The target is the UPF0735 ACT domain-containing protein B5G26_10595 from Anaerotignum, or possibly one domain of it: MKEDKNFFIVDKSVLPEIFLKVMEVKNLLESKKEKTVQDAVNRVGISRSAFYKYRDAVHPLYENTRGKTVTIAANLDDTPGLLSAVLNSIATEGANILTINQTIPINGIANVTITIETNEMQGEFGRLMTQLENLQGMQSIKIIGRE

Our starting design is a minibinder of 84 residues: NRLLTTEDVLRIPNVRAILDYLRARARRIGARLRIRPVLDPPERRRDQGEPVYAYTLHIFAAFGRGGRVREFQFNFQHAQPRRQ

Predicted complex (target, then binder):
């Protein structure tokens, strides 16, 4: 007998607005910006009944069991201190590094793949990526995988 | 003109950066760090006609009692000196 967890992954831009509002209510309650469901649904502009109807059916991709791990690929100048700056930026944002793989440098450029846990990050992942992109000697950086 | 030892590889700046990260993490979470570097036998290769050796360093690390062992892998090449 199969588990009754039958979910699809869909792009946020194709979701009906009601599902987005349900997620907004969840965020208000989880962040404690609102203390009651009634206040949260009033603020967002949906009914309590609509909220409860969809509450357990719509989840963020990385809420609890999936999407907690991100893999980034970076091309770095092969210079002292740059990798250390990358690692420190990740740590400062509250992410934990699971693995690092530096491939053989080519023409003075090292390719480094880093897998990180993001589940305890305090800031936004986008802020971290912007910080890394701005490091002197960072030739390129991109997300190549999420789990 | 000799092959790098594990001790030589551990002195490479990027390897030191990885080790420093692991030590800093252990301090932040208040956990004892257990760490085991393992250097694979080097593989002979050519890079743009030059003889080189390809090295793979594995760093196995665990934090605290019963912590899961994680692997950090660092691949690089080191040229043999050529007589010119």
């Amino acid at each position: 007998m199969k588990e009754d967890k039958n979910f699809f992954i869909v792009d946020k831009s194709v979701l009906p607005e009601i599902f987005l509002k349900v997620m907004e209510v969840k965020n208000l309650l989880e962040s404690k910006k609102e203390k009651t469901v009634q206040d949260a649904v009033n603020r967002v502009g949906i009914s309590r009944s609509a909220f409860y109807k969809y509450r357990d059916a719509v989840h963020p991709l990385y809420e609890n069991t999936r999407g907690k791990t991100v893999t980034i690929a970076a091309n770095l100048d092969d210079t002292p201190g740059l990798l250390s700056a990358v690692l420190n930026s990740i740590a400062t944002e509250g992410a934990n590094i699971l693995t690092i793989n530096q491939t053989i440098p080519i023409n003075g450029i090292a390719n480094v793949t880093i897998t990180i846990e993001t589940n305890e990050m305090q800031g936004e992942f986008g802020r971290l990526m912007t910080q890394l992109e701005n490091l002197q000697g960072m030739q390129s950086i991109k997300i190549i995988g999420r789990e | 003109n000799r092959l790098l030892t594990t001790e030589d590889v551990l002195r490479i700046p990027n390897v030191r950066a990885i080790l420093d990260y692991l030590r800093a993490r252990a301090r932040r979470i208040g956990a004892r760090l257990r760490i085991r570097p393992v250097l694979d036998p080097p593989e002979r290769r050519r890079d743009q006609g030059e003889p080189v050796y390809a090295y793979t360093l594995h760093i196995f690390a665990a934090f605290g009692r019963g912590g899961r062992v994680r692997e950090f892998q660092f691949n690089f090449q080191h040229a043999q000196p050529r007589r010119q």

The site has three parts: a target helix carrying L83, S84, L87 and A91, a strand running from N96 to Q102, and a loop from T103 to N107. The binder lays its second helix against the target's helix and strand, while its fourth strand pairs with that strand, backbone to backbone, and reaches the loop. All the structures are computer models, and every effect on binding is predicted from them rather than measured. Each trial is compared with the best design so far, which we call the parent sequence.

We begin with R70→D, a charge reversal on the binder's fourth strand, where the arginine only grazes target L98. The mutation is computed to be neutral, so the parent sequence stays. Aspartate grazes the same leucine, and there seems to be little here to lose in this pose.

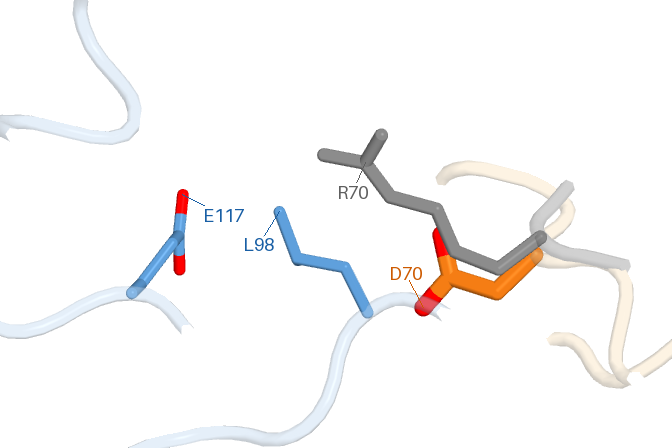
R70→D beside target L98 and E117, with the old side chain in gray, the new one in orange and target residues in blue. In every panel, a dashed line is a polar contact in that particular model; the text follows the consensus of the predictions, so the two can differ.

Trial 2 is A17→Y, in the binder's second helix, where alanine rests on target S84. This is computed to be strongly unfavorable. The binder can no longer be placed with confidence, so we can only infer that the ring is too large for the space between the helices.

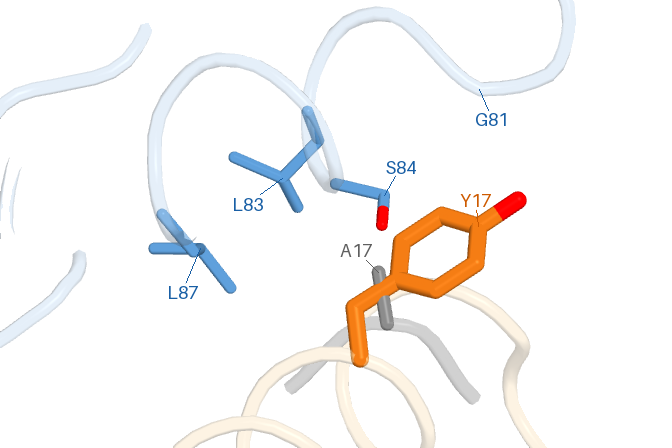
A17→Y with target G81, L83, S84 and L87.

On the binder's fourth strand, Q77 lies against target I104, and trial 3 makes it Q77→V. Predicted binding hardly moves. Valine leans on the same isoleucine, which suggests that this contact does not need the amide.

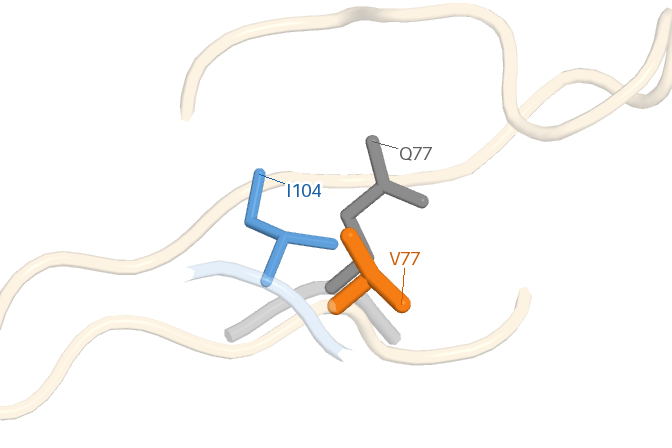
Q77→V next to target I104.

Trial 4, Y21→F, removes a hydroxyl from the binder's second helix. The tyrosine nestles among target L87, A91 and I97 and hydrogen-bonds to the backbone of I97. The change is computed to be unfavorable, and no reliable pose emerges. Since the ring remains, the likely cause is the loss of that hydrogen bond.

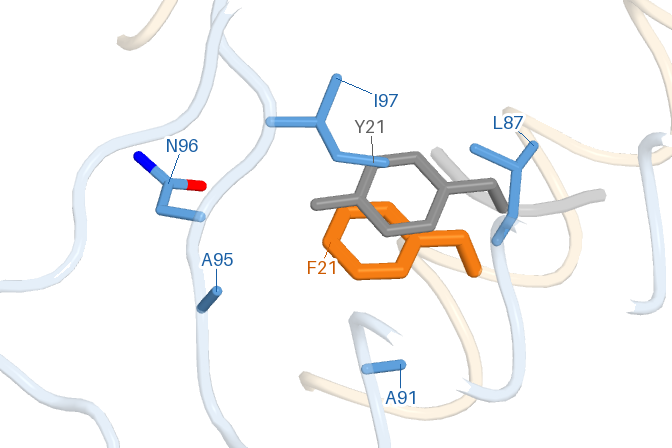
Y21→F among target L87, A91, A95, N96 and I97.

In trial 5 we have Q73→E. This binder glutamine pairs its backbone with target I100 and Q102 and also hydrogen-bonds to N101. The computed effect is unfavorable. Of these bonds, glutamate keeps only the one to I100, and binder R25 moves its hydrogen bond from the target's I97 backbone to N96. Replacing the amide with a charge may unsettle the strand pairing.

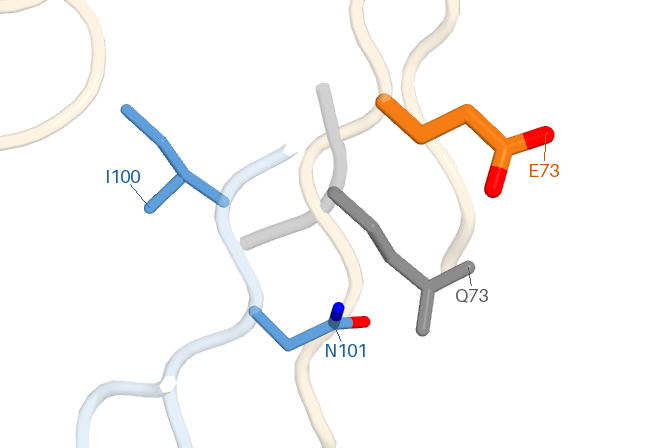
Q73→E opposite target I100 and N101.

Next door, binder F72 spreads across the target strand from I97 to I100. Trial 6, F72→V, is computed to be strongly favorable and gives us a new parent sequence. Valine touches just target L98, and the pose shifts. Binder F74 now meets target I97 and T99, and binder R70 forms a salt bridge with target E117, although binder Q73 loses its bonds to I100, N101 and Q102. A compact side chain well suited to strands probably lets the binder settle into a better overall fit.

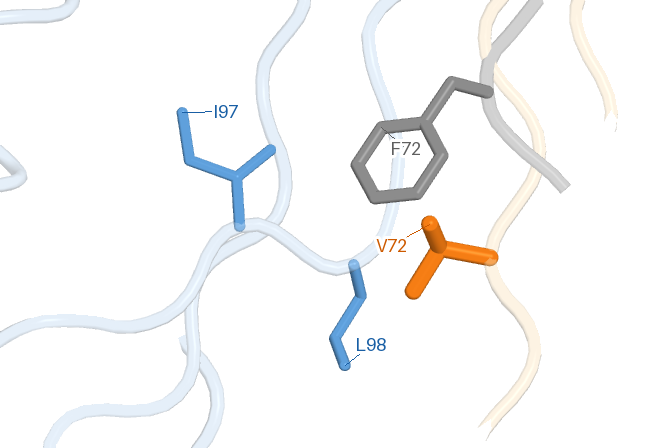
F72→V with target I97 and L98, the old binder superimposed on the new pose.

Trial 7, R82→I, changes a binder loop residue that has no lasting contact with the target. It comes out neutral in the computation and is set aside. The isoleucine finds no regular partner either.

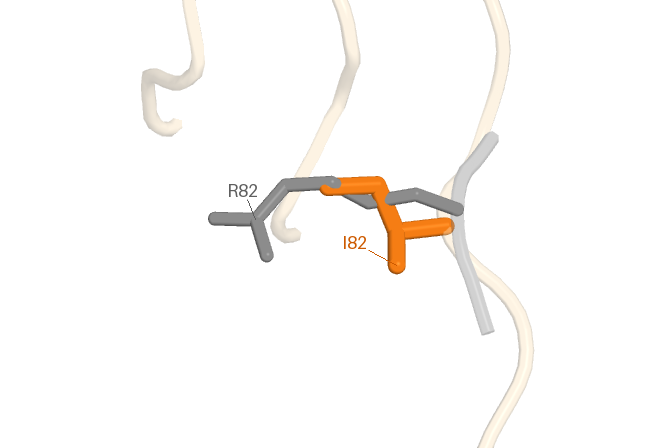
R82→I, with no target residue near enough to draw.

Trial 8 is A54→R, on the binder's third strand, where alanine just brushes target I104. Here the prediction is unfavorable. Arginine makes fuller contact with I104, but bringing a charge up to a hydrophobic side chain may cost more than the contact returns.

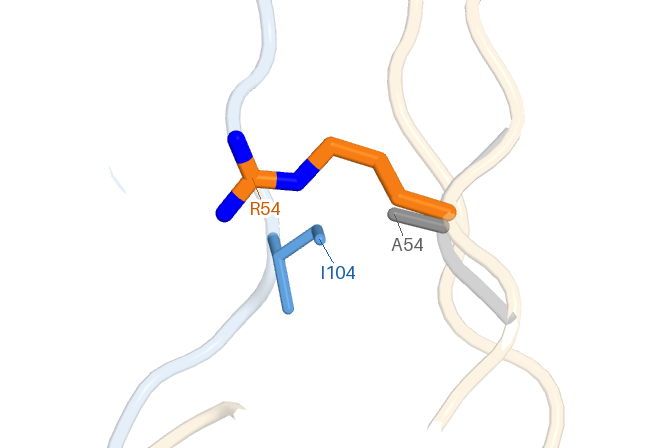
A54→R beside target I104.

Trial 9 returns to the binder alanine on target S84, with A17→V. The computed result is about even, and alanine stays. Valine reaches target P80 and L83 as well as S84, binder P13 meets P80, and binder N14 bonds to target D78, while binder Y21 loses touch with target A91. There appears to be room for valine, unlike tyrosine, but the added contacts bring no clear benefit.

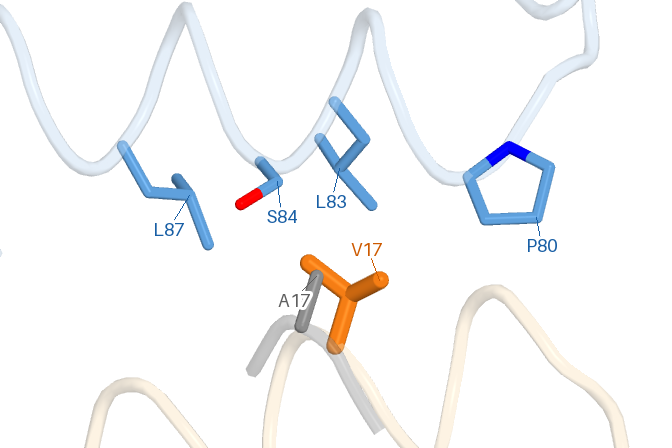
A17→V with target P80, L83, S84 and L87.

Q48, in a binder loop, hydrogen-bonds to target N107. In trial 10, Q48→D is computed to be unfavorable. Aspartate holds no stable contact, perhaps because it is shorter and its side chain cannot donate a hydrogen bond.

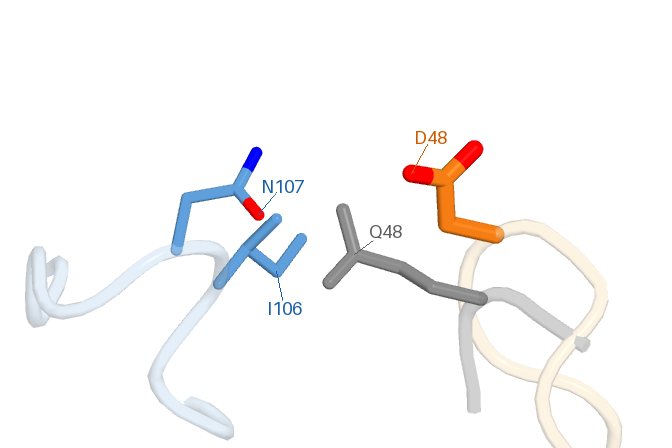
Q48→D near target I106 and N107.

Trial 11 combines D47→I and R82→I. D47, on the binder's second strand, skims target I104 and P105, while R82 has no persistent contact. The pair is computed to be favorable, and both enter the parent sequence. Binder I47 sits against target I104, binder Q48 gains contact with target I106, and I82 remains unengaged. Because R82→I alone is neutral on the same parent, the gain probably comes from D47→I, which offers a hydrophobic stretch of loop a nonpolar partner in place of a charge.

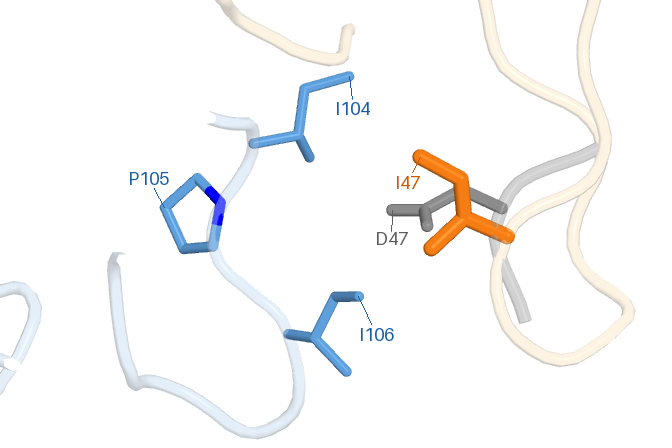
D47→I facing target I104, P105 and I106.

Also on the binder's second strand, R45 lightly touches target I104. Trial 12, R45→K, leaves predicted binding essentially unchanged and is not kept. Lysine preserves the charge and gives up a contact that was already marginal.

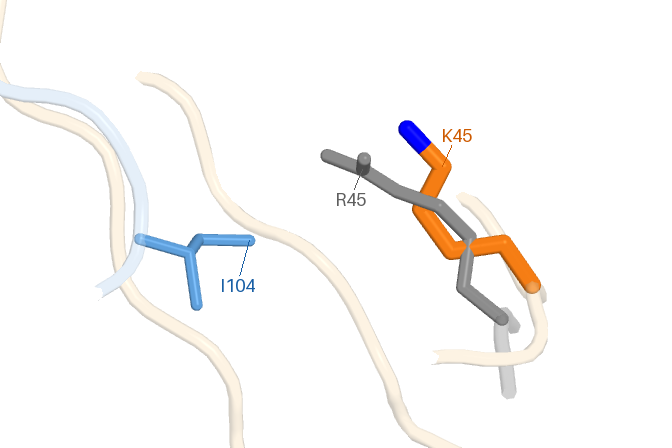
R45→K near target I104.

Trial 13 is V38→I, on the binder's first strand, at a position without sustained target contact. It too is computed to be neutral, and the parent sequence stands. The extra carbon brings no new contact.

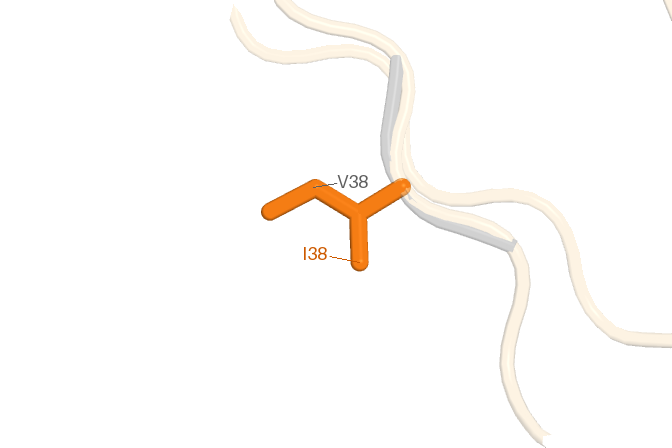
V38→I, with no target residue within drawing distance.

Trial 14 makes two mutations on the binder's fourth strand, V72→M and F76→Y, where valine touches target L98 and phenylalanine touches target Q102. Together they are computed to be unfavorable. Both replacements keep those partners, but binder N14 loses its hydrogen bond to Q102. That may explain the result, though we cannot assign it to either mutation.

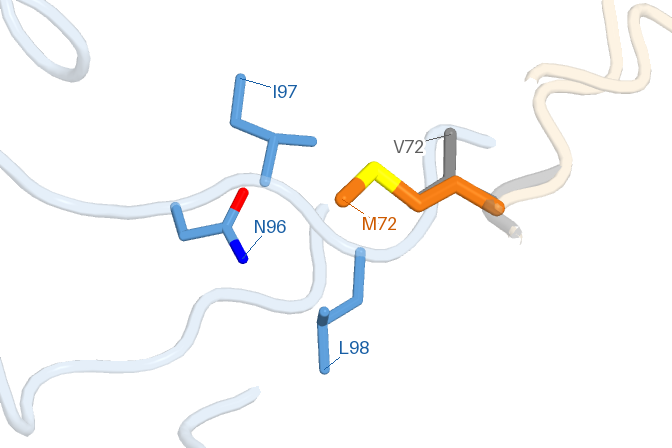
V72→M with target N96, I97 and L98.

Trial 15 pairs V72→M with A79→M, at binder positions touching target L98 and I104 respectively. Again the computed outcome is unfavorable. Both contacts persist and binder I18 gains one with target I100, so the contacts do not explain it. The shared V72→M is a suspect, but it has not been tested alone.

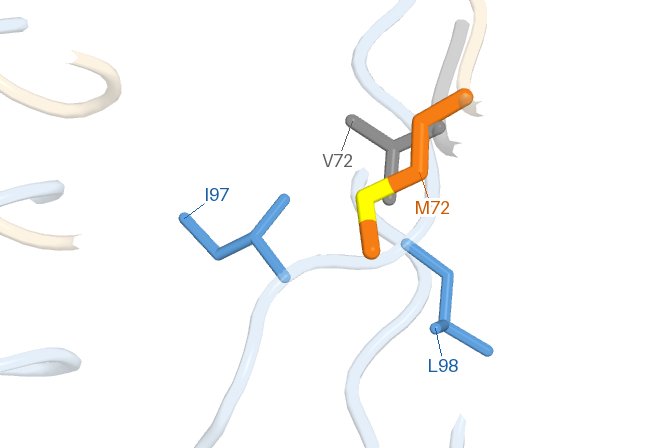
V72→M beside target I97 and L98.

Back on the binder's second helix, R25 lies along target N96 and hydrogen-bonds to the backbone of I97. Trial 16, R25→L, is computed to be unfavorable. Leucine keeps neither interaction, and binder Y21 also loses its bond to that backbone. The arginine may help hold the tyrosine in position.

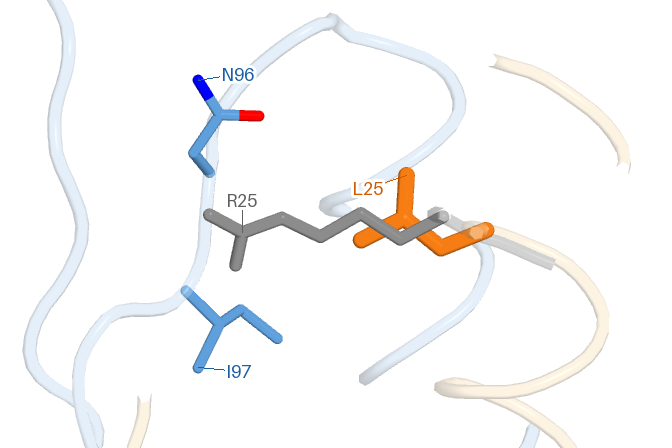
R25→L with target N96 and I97.

Trial 17, I18→G, removes a side chain from the same binder helix, one that rests on target L83. The mutation is computed to be favorable and is carried forward. Glycine makes only glancing contact with target L87, but the binder's fourth strand gains: Q73 recovers its backbone pairing with target I100, F76 meets I100 too, and the backbone of Q77 bonds to target Q102. Glycine usually destabilizes a helix, yet here removing bulk may let the strands draw together.

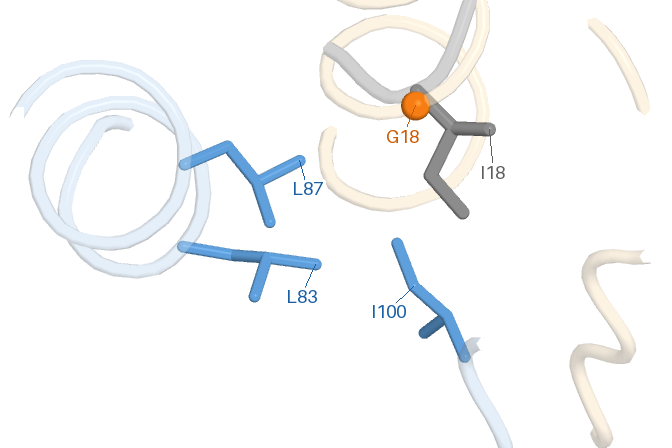
I18→G among target L83, L87 and I100.

The best design overall therefore carries I18→G, D47→I, F72→V and R82→I. Its modelled interface is confident, and its predicted binding is far more favorable than that of the start.

Here is its sequence: NRLLTTEDVLRIPNVRAGLDYLRARARRIGARLRIRPVLDPPERRRIQGEPVYAYTLHIFAAFGRGGRVREVQFNFQHAQPIRQ

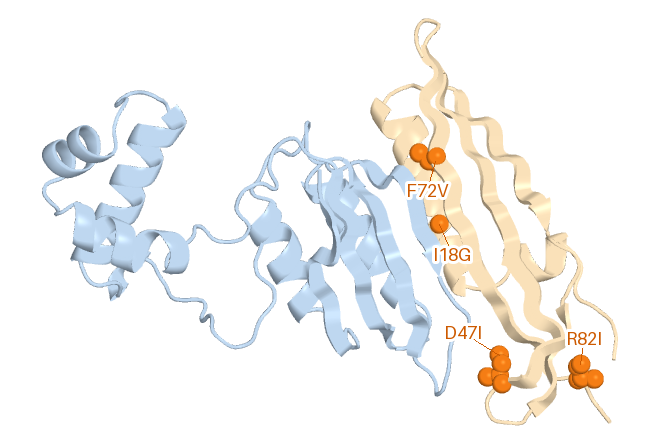
The whole final complex, with the target in pale blue, the binder in pale orange and the side chains that differ from the start as orange spheres.

So what does this target want? The predictions favor a binder strand whose Q73, N75 and Q77 pair with the backbone of target L98, I100 and Q102. Along it they favor a compact valine at 72, with F74 and F76 covering the target strand and R70 placed to meet target E117.

On the binder helix, they favor tyrosine at 21 and arginine at 25, both bonding to the target's I97 backbone, together with a small residue at 17 and glycine over isoleucine at 18. Facing the target loop, they favor a hydrophobic residue at binder position 47 for I104 and I106, and glutamine at 48 for N107.

The binder changes they argue against are large rings at 17 or 72, acids at 48 or 73, arginine at 54, and the removal of the hydrogen-bonding groups at 21 and 25. With less certainty, they also disfavor methionine at 72.